# Tuning a nanobody against a LysR family regulator

## The starting interface

The target is a LysR family transcriptional regulator from Clostridia, possibly just one domain of it, and the binder is a nanobody. Nobody has measured binding here: every structure and outcome is a computed prediction.

Target sequence: MQVRFKLWLEEGGEQVFGEGIYELLLAVERLGSINQAARFLHMSYRQAWGHIQKTERRLGVKLLVRQVGGPAGGGARLTPEAEDMLRRYHSFCLDVGKSLNDLYARHFIHPADG

Starting nanobody: EVQLVESGGGLVQAGGSLRLSCAASGRTFSDYYMGWFRQAPGKERTFVARINWFGGSTYYADSVKGRFTISRDNAKNTVYLQMNSLKPEDTAIYYCAAGLIPSEGGDADYWGQGTQVTVSS

Backbone model:
């Protein structure tokens, strides 16, 4: 038996950053375009773009630097703010996971007089 | 660069269980989505399971849901595949894979050499 969890950040009762947007931004960084990232993650371009725009509004920062392309489409790169959010979310999930495993062990594997 | 080494394969009777391990060496195991793929003789390599960098989210091929469980131990740089209720159709070489983004299509960044699992009737 093992513990699992999902983690997202909220503001004003609305999700502003979670695994979904994390994966999308990571895919944009690696693949260089929103369209390729959307295809890779099995979502429409409109869904991917809409998610990024919503996240930008809720965080109050730009996440992408876009190039409006010609007939073949444009590219995209992450802003420093987006890179910082990716690093923080990644590390936060790791730290929470480690702490949660310790708590799980204390309560379910080696219950102390606690 | 990451090196991946699978172990735990073997011969097992239908209905039995095996636990595969994949030891990772190199930098920053906790940066990677980890996964298992399998390839039966004469067939294409297919997705089995994947797990995110902290172990919070898992995804499974429909053919293994409820029977297989992927897990990871970041302190030991190891990913596991617990395979229960094995069927002859599960006979394949099982590959460990690592990528900085999640992949179900076989475009992971790093691959192990594979471990054979054979399920007899």
């Amino acid at each position: 038996m093992q513990v699992r969890f999902k983690l997202w950040l909220e503001e004003g009762g609305e999700q502003v950053f979670g695994e979904g947007i994390y994966e999308l931004l990571l895919a944009v960084e690696r693949l260089g375009s929103i369209n390729q990232a959307a295809r890779f993650l099995h979502m429409s371009y409109r869904q991917a773009w809409g998610h990024i725009q919503k996240t930008e509004r809720r965080l109050g920062v730009k996440l992408l630097v876009r190039q409006v392309g010609g007939p073949a489409g444009g590219g995209a790169r992450l802003t420093p703010e987006a890179e910082d959010m990716l690093r923080r979310y990644h590390s936060f999930c790791l730290d929470v996971g480690k702490s949660l495993n310790d708590l799980y062990a204390r309560h379910f594997i080696h219950p102390a007089d606690g | 660069e990451v090196q991946l080494v699978e172990s735990g394969g073997g011969l097992v009777q239908a209905g039995g269980s095996l636990r595969l391990s994949c030891a990772a060496s190199g930098r920053t195991f906790s940066d990677y989505y980890m996964g298992w793929f399998r390839q039966a003789p004469g067939k294409e390599r297919t997705f089995v399971a994947r797990i995110n960098w902290f172990g919070g989210s898992t995804y499974y091929a429909d053919s293994v849901k409820g029977r297989f469980t992927i897990s990871r131990d970041n302190a030991k740089n190891t990913v596991y595949l617990q395979m229960n209720s094995l069927k002859p159709e599960d006979t394949a070489i099982y590959y460990c894979a690592a990528g900085l983004i999640p992949s179900e299509g076989g475009d992971a960044d790093y691959w192990g050499q594979g471990t054979q699992v054979t399920v007899s009737s």

Residues are numbered sequentially along each chain, not by an antibody scheme.

The binder's CDR2 loop sets Trp53 against the target's Tyr22, Tyr89, His90, Cys93 and Leu94, and Phe54 against Phe5, Cys93 and Leu94. Its Asn52 and Ser57 hydrogen-bond to target Glu19, and its Thr58 to Arg4. In CDR1, Ser30 and Tyr33 bond to target His90 and Glu23, respectively. In CDR3, Ile101 lies against target Leu26, Arg30 and Phe40, Pro102 rests on Glu23, and Asp109 forms a salt bridge with Arg30.

Each step mutates the parent, meaning the best binder so far.

## Around the target's Phe5, Arg30 and Glu19

Step 1. What happens to binding with F54W and D109K?

Prediction: It likely goes down. Trp54 keeps the target contacts of Phe54, but Lys109 gives up the salt bridge to target Arg30, and the binder's Tyr33 and Asn52 lose some packing. Replacing an acid with a positive charge near arginine is a plausible cause. The parent stays.

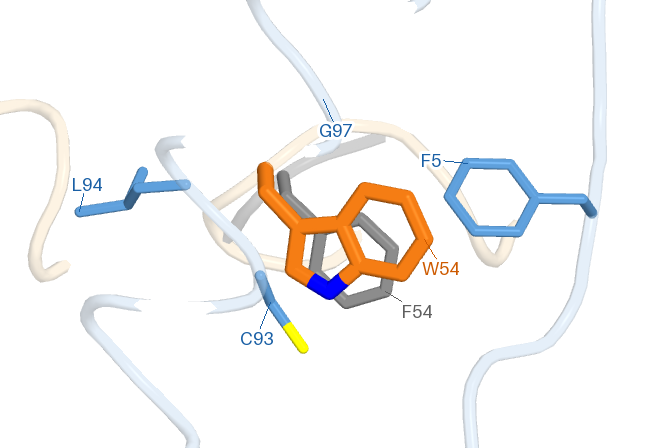
F54W beside target Phe5, Cys93 and Leu94, with the old side chain gray, the new one orange and target residues blue. These views use one predicted model apiece and draw its polar contacts as dashes; the description keeps to bonds found in a majority of the models.

Step 2. Following D31G and D109T, how does the binder compare with the parent?

Prediction: It binds far worse. Gly31 gains a backbone hydrogen bond to target His90, which Asp31 only grazes. However, the salt bridge disappears again, and the binder's Ser30 and Phe54 slip off target Leu94. Either mutation could be responsible, and both are dropped.

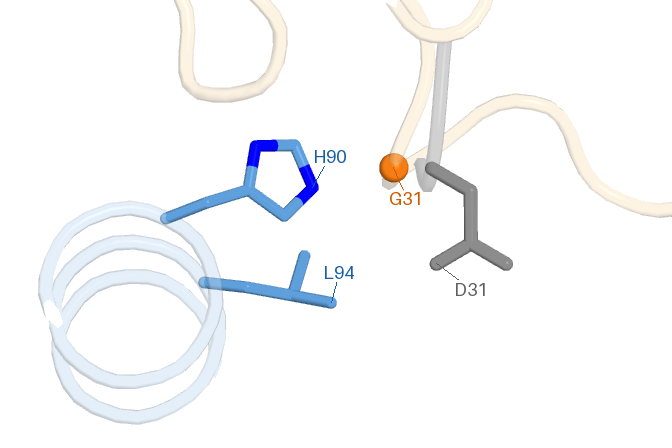
D31G near target His90 and Leu94, with the old binder laid onto the new pose.

Step 3. How does a variant with D31G and F54S stack up?

Prediction: Far behind the parent. No reliable pose emerges, so the new contacts are unknown. Serine is probably too small and polar to replace a ring covering target Phe5, Cys93 and Leu94, though glycine may also loosen CDR1.

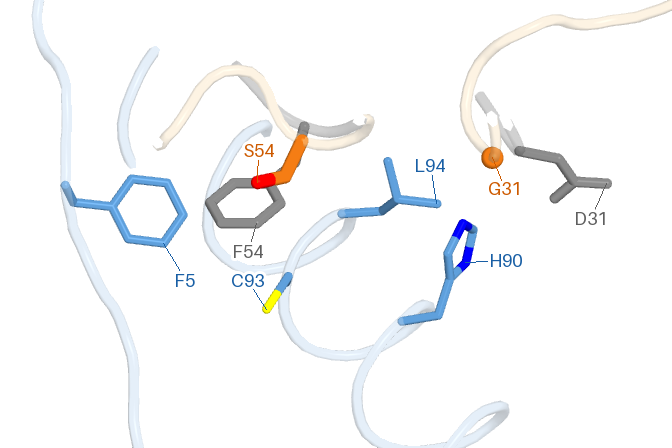
F54S and D31G laid onto the parent's pose, near target Phe5, His90, Cys93 and Leu94.

Step 4. Are Y33L and N52Q an improvement or a regression?

Prediction: A large regression, with the binder's placement uncertain. In the parent, these positions hydrogen-bond to target Glu23 and Glu19. Leucine's side chain cannot donate such a bond, and glutamine's extra length may misplace its amide.

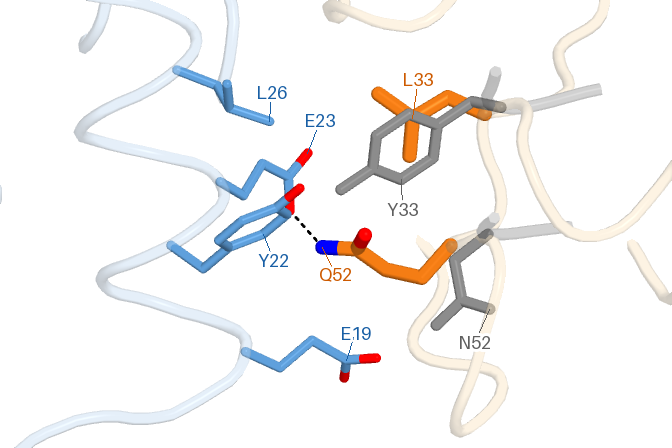
N52Q and Y33L near target Glu19, Tyr22 and Glu23.

Step 5. What do S30R and F54M do to binding?

Prediction: It likely falls sharply, and the pose becomes unreliable. Arginine may crowd the spot where Ser30 meets target His90 and Leu94. Methionine keeps position 54 hydrophobic but lacks a flat ring.

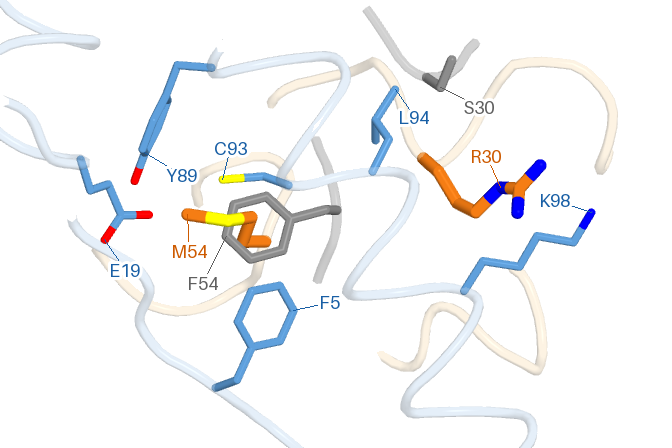
F54M and S30R near target Phe5, Cys93 and Leu94.

Step 6. After F54L, G55K and P102A, how does binding compare?

Prediction: It is far weaker, again without a trustworthy pose. The binder loses both its ring on target Phe5 and its proline on Glu23, while lysine brings positive charge where Gly55 skims target Arg4. These effects cannot be separated, and the starting design remains the parent.

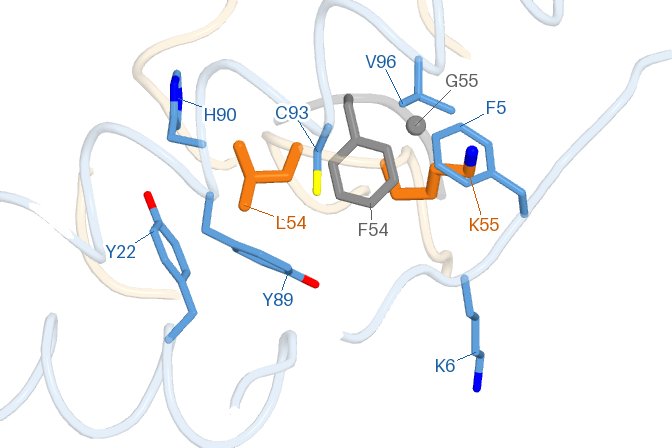
F54L and G55K laid onto the parent's pose, near target Phe5, Lys6 and Cys93.

## Around the target's Glu23 and Phe40

Step 7. Where do D31I and P102G leave the binder?

Prediction: Behind the parent. Ile31 packs against target His90, and Gly102 swaps proline's packing for a backbone hydrogen bond to Glu23. Elsewhere, the binder's Tyr33 and Gly56 gain bonds to target Glu19 and Phe5, while Ser57 and Thr58 lose theirs to Glu19 and Arg4. This reshuffling does not clearly explain the loss, although glycine may make CDR3 too flexible.

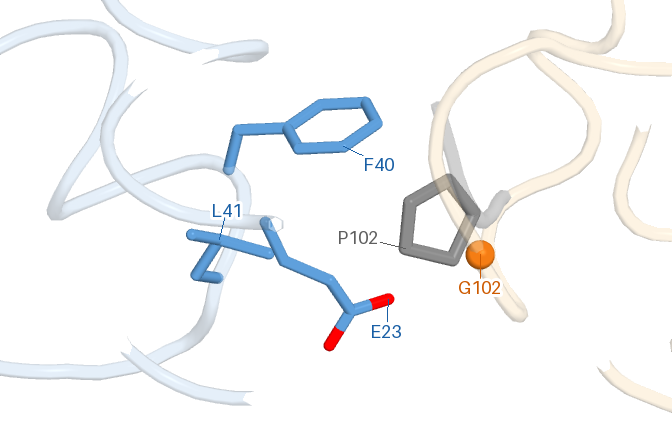
P102G near target Glu23, Phe40 and Leu41.

Step 8. Do F54Y and D107N amount to an improvement or a regression?

Prediction: An improvement. Tyr54 preserves the aromatic packing on target Phe5, Cys93 and Leu94. Asn107 settles against target Phe40, which Asp107 hardly reaches, and binder Trp53 adds contact with Glu19. A neutral amide may sit more comfortably than an acid beside a nonpolar ring, but neither mutation is tested alone. Both enter the parent.

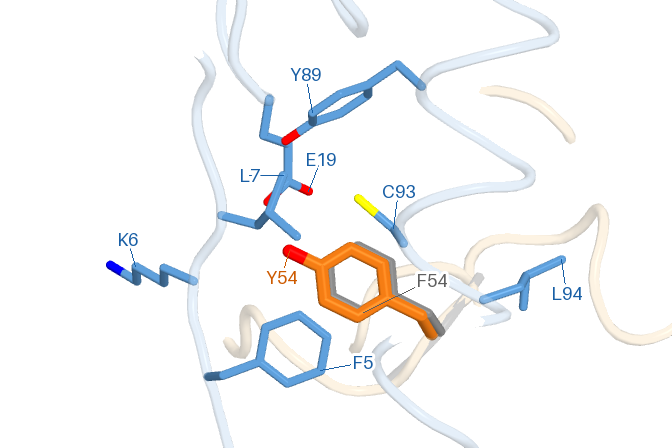
F54Y near target Phe5, Leu7, Cys93 and Leu94.

Step 9. What becomes of binding with D31R, Y54T and I101Y?

Prediction: It likely drops steeply, leaving no dependable pose. Threonine removes the ring at position 54, and arginine adds bulk beside target His90. Tyrosine may be too large for the place Ile101 fills among target Leu26, Ala27, Arg30 and Phe40. None is kept.

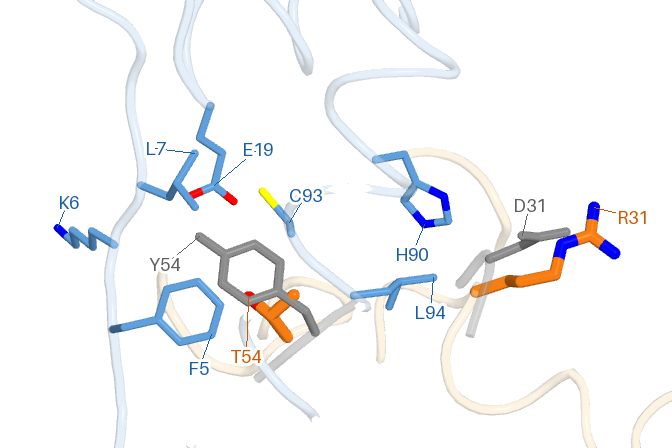
Y54T and D31R near target Phe5, His90, Cys93 and Leu94.

Step 10. Following L100Y, I101L and A108Y, how does the binder compare?

Prediction: It binds better. Tyr100 lies against target Arg30, which Leu100 only brushes; aromatic faces often pair well with arginine. Leu101 keeps isoleucine's contacts and also reaches target Leu31, while position 108 still makes no lasting contact. The added packing may outweigh some lost around target Glu19 and Glu23. All three mutations carry forward.

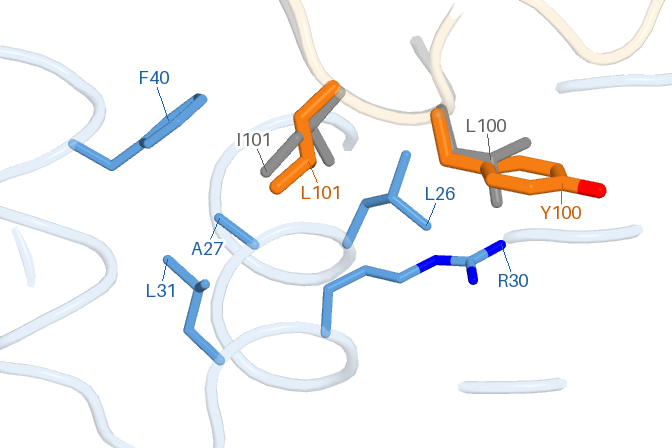
I101L and L100Y against target Leu26, Ala27, Arg30, Leu31 and Phe40.

## Around the target's His90 and the CDR2 contacts

Step 11. How does the variant with W53G, Y54Q and G55Q stack up?

Prediction: Far behind, with no convincing placement on the target. Both CDR2 rings vanish, probably uncovering the surface around target Tyr22, Phe5 and Cys93. Glutamine at position 55 could also strain a loop shaped around glycine.

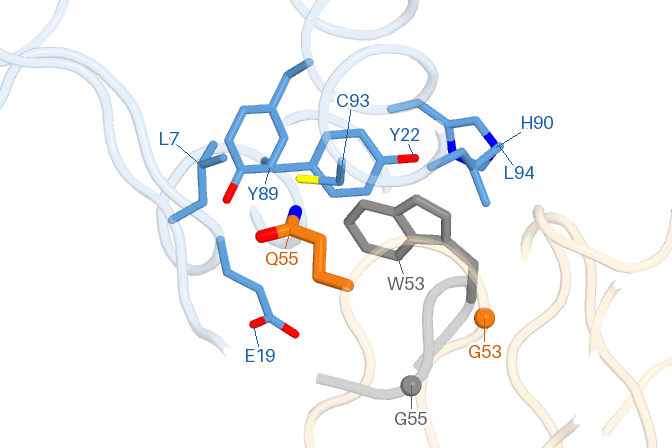
W53G and G55Q laid onto the parent's pose, near target Tyr22, His90, Cys93 and Leu94.

Step 12. On the current parent, are D31I and P102G an improvement or a regression?

Prediction: A large regression, where step 7 gave a plain one. The parent's Asp31 now hydrogen-bonds to target His90, and isoleucine offers only packing in exchange. Gly102 loses proline's faint contact with target Glu23. Gains at target Glu19 and Leu26 do not appear to compensate.

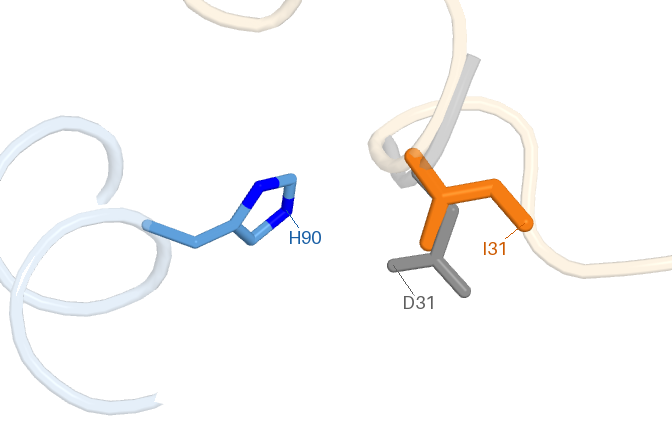
D31I beside target His90.

Step 13. What happens to binding with D31L and N107Q?

Prediction: It likely goes down. Gln107 packs on target Phe40 as Asn107 does, while Leu31 trades the hydrogen bond to His90 for nonpolar contact. Together with step 12, this suggests that the bond is worth keeping. The parent stands.

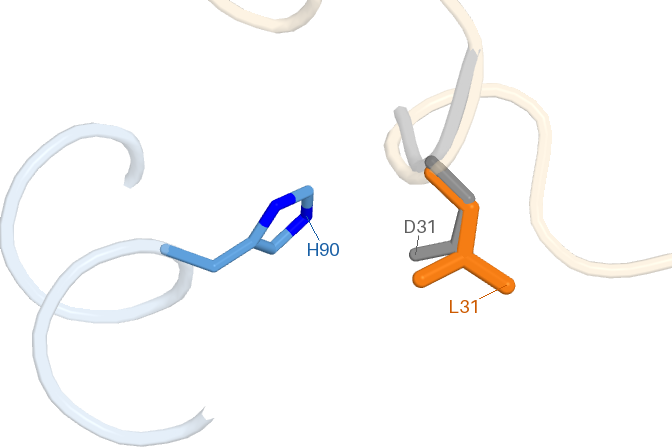
D31L beside target His90.

Step 14. With N52S and G56D, how does the binder compare with the parent?

Prediction: It binds much more weakly, and its pose is uncertain. Serine may be too short to keep Asn52's bond to target Glu19. Aspartate adds a charged side chain where Gly56 passes close to target Phe5 and Lys6.

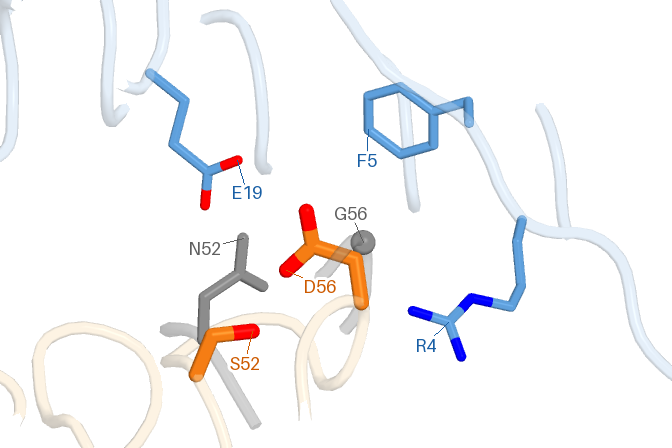
G56D and N52S near target Arg4, Phe5 and Glu19.

Step 15. Where do N52R, Y100A and L101I place the binder?

Prediction: Far behind, without a reliable pose. Arginine complements target Glu19 in charge, but like glutamine and serine it may lack asparagine's fit. Alanine removes the ring on target Arg30, and restoring isoleucine may forfeit the reach to Leu31.

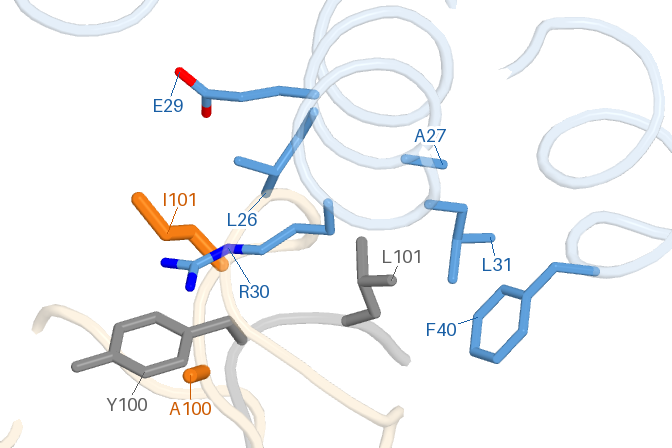
L101I and Y100A laid onto the parent's pose, near target Leu26, Arg30, Leu31 and Phe40.

Step 16. Are W53F and S57W an improvement or a regression?

Prediction: An improvement. Phe53 still covers target Tyr22, His90, Cys93 and Leu94, though it gives up Tyr89 and tryptophan's hydrogen bonding to His90. Trp57 replaces serine's bond to target Glu19 with packing on Lys6 and Glu19. The binder's Tyr33 shifts its hydrogen bond from target Glu23 to Glu19, and Tyr54 bonds to the Leu7 backbone. Broader coverage may explain the gain, and both mutations are kept.

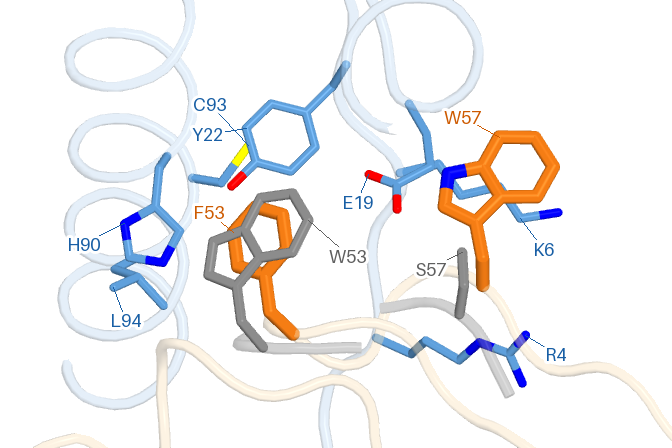
W53F and S57W near target Lys6, Glu19, Tyr22, His90, Cys93 and Leu94.

## The whole interface

The best design carries W53F, F54Y, S57W, L100Y, I101L, D107N and A108Y. It is predicted to bind far better than the start, with a confidently modelled interface.

Final nanobody: EVQLVESGGGLVQAGGSLRLSCAASGRTFSDYYMGWFRQAPGKERTFVARINFYGGWTYYADSVKGRFTISRDNAKNTVYLQMNSLKPEDTAIYYCAAGYLPSEGGNYDYWGQGTQVTVSS

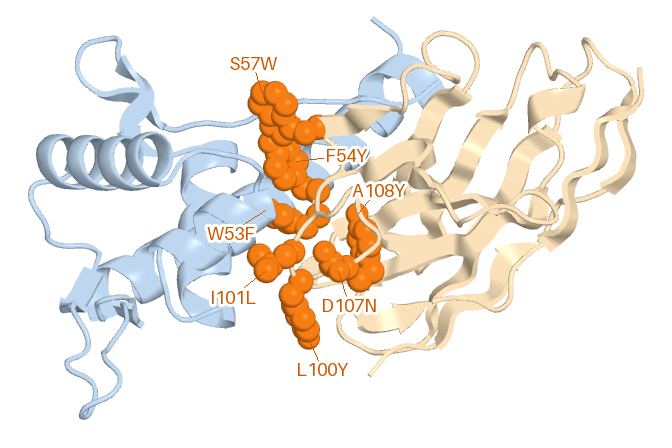
The final complex, with the target pale blue, the binder pale orange and mutated side chains as orange spheres.

What does this target want? Mutations always come in groups here, so single-position preferences are inferences.

The predictions favor aromatic side chains at binder positions 53 and 54, covering target Phe5, Tyr22, His90, Cys93 and Leu94, with tryptophan at 57 against Lys6 and Glu19. In CDR3, they favor tyrosine at 100 on target Arg30, leucine at 101 among Leu26, Ala27, Leu31 and Phe40, and neutral asparagine at 107 beside Phe40.

They also favor keeping the binder's hydrogen-bonding residues: Ser30 and Asp31 for target His90, Tyr33 and Asn52 for Glu19, and Thr58 for Arg4.

The changes to avoid, by these predictions, are removing a ring from binder position 53 or 54, replacing Asp31 or Asn52, enlarging Gly55 or Gly56, and trimming Pro102. Variants replacing Asp109 also fare worse, although its salt bridge is not among the final contacts.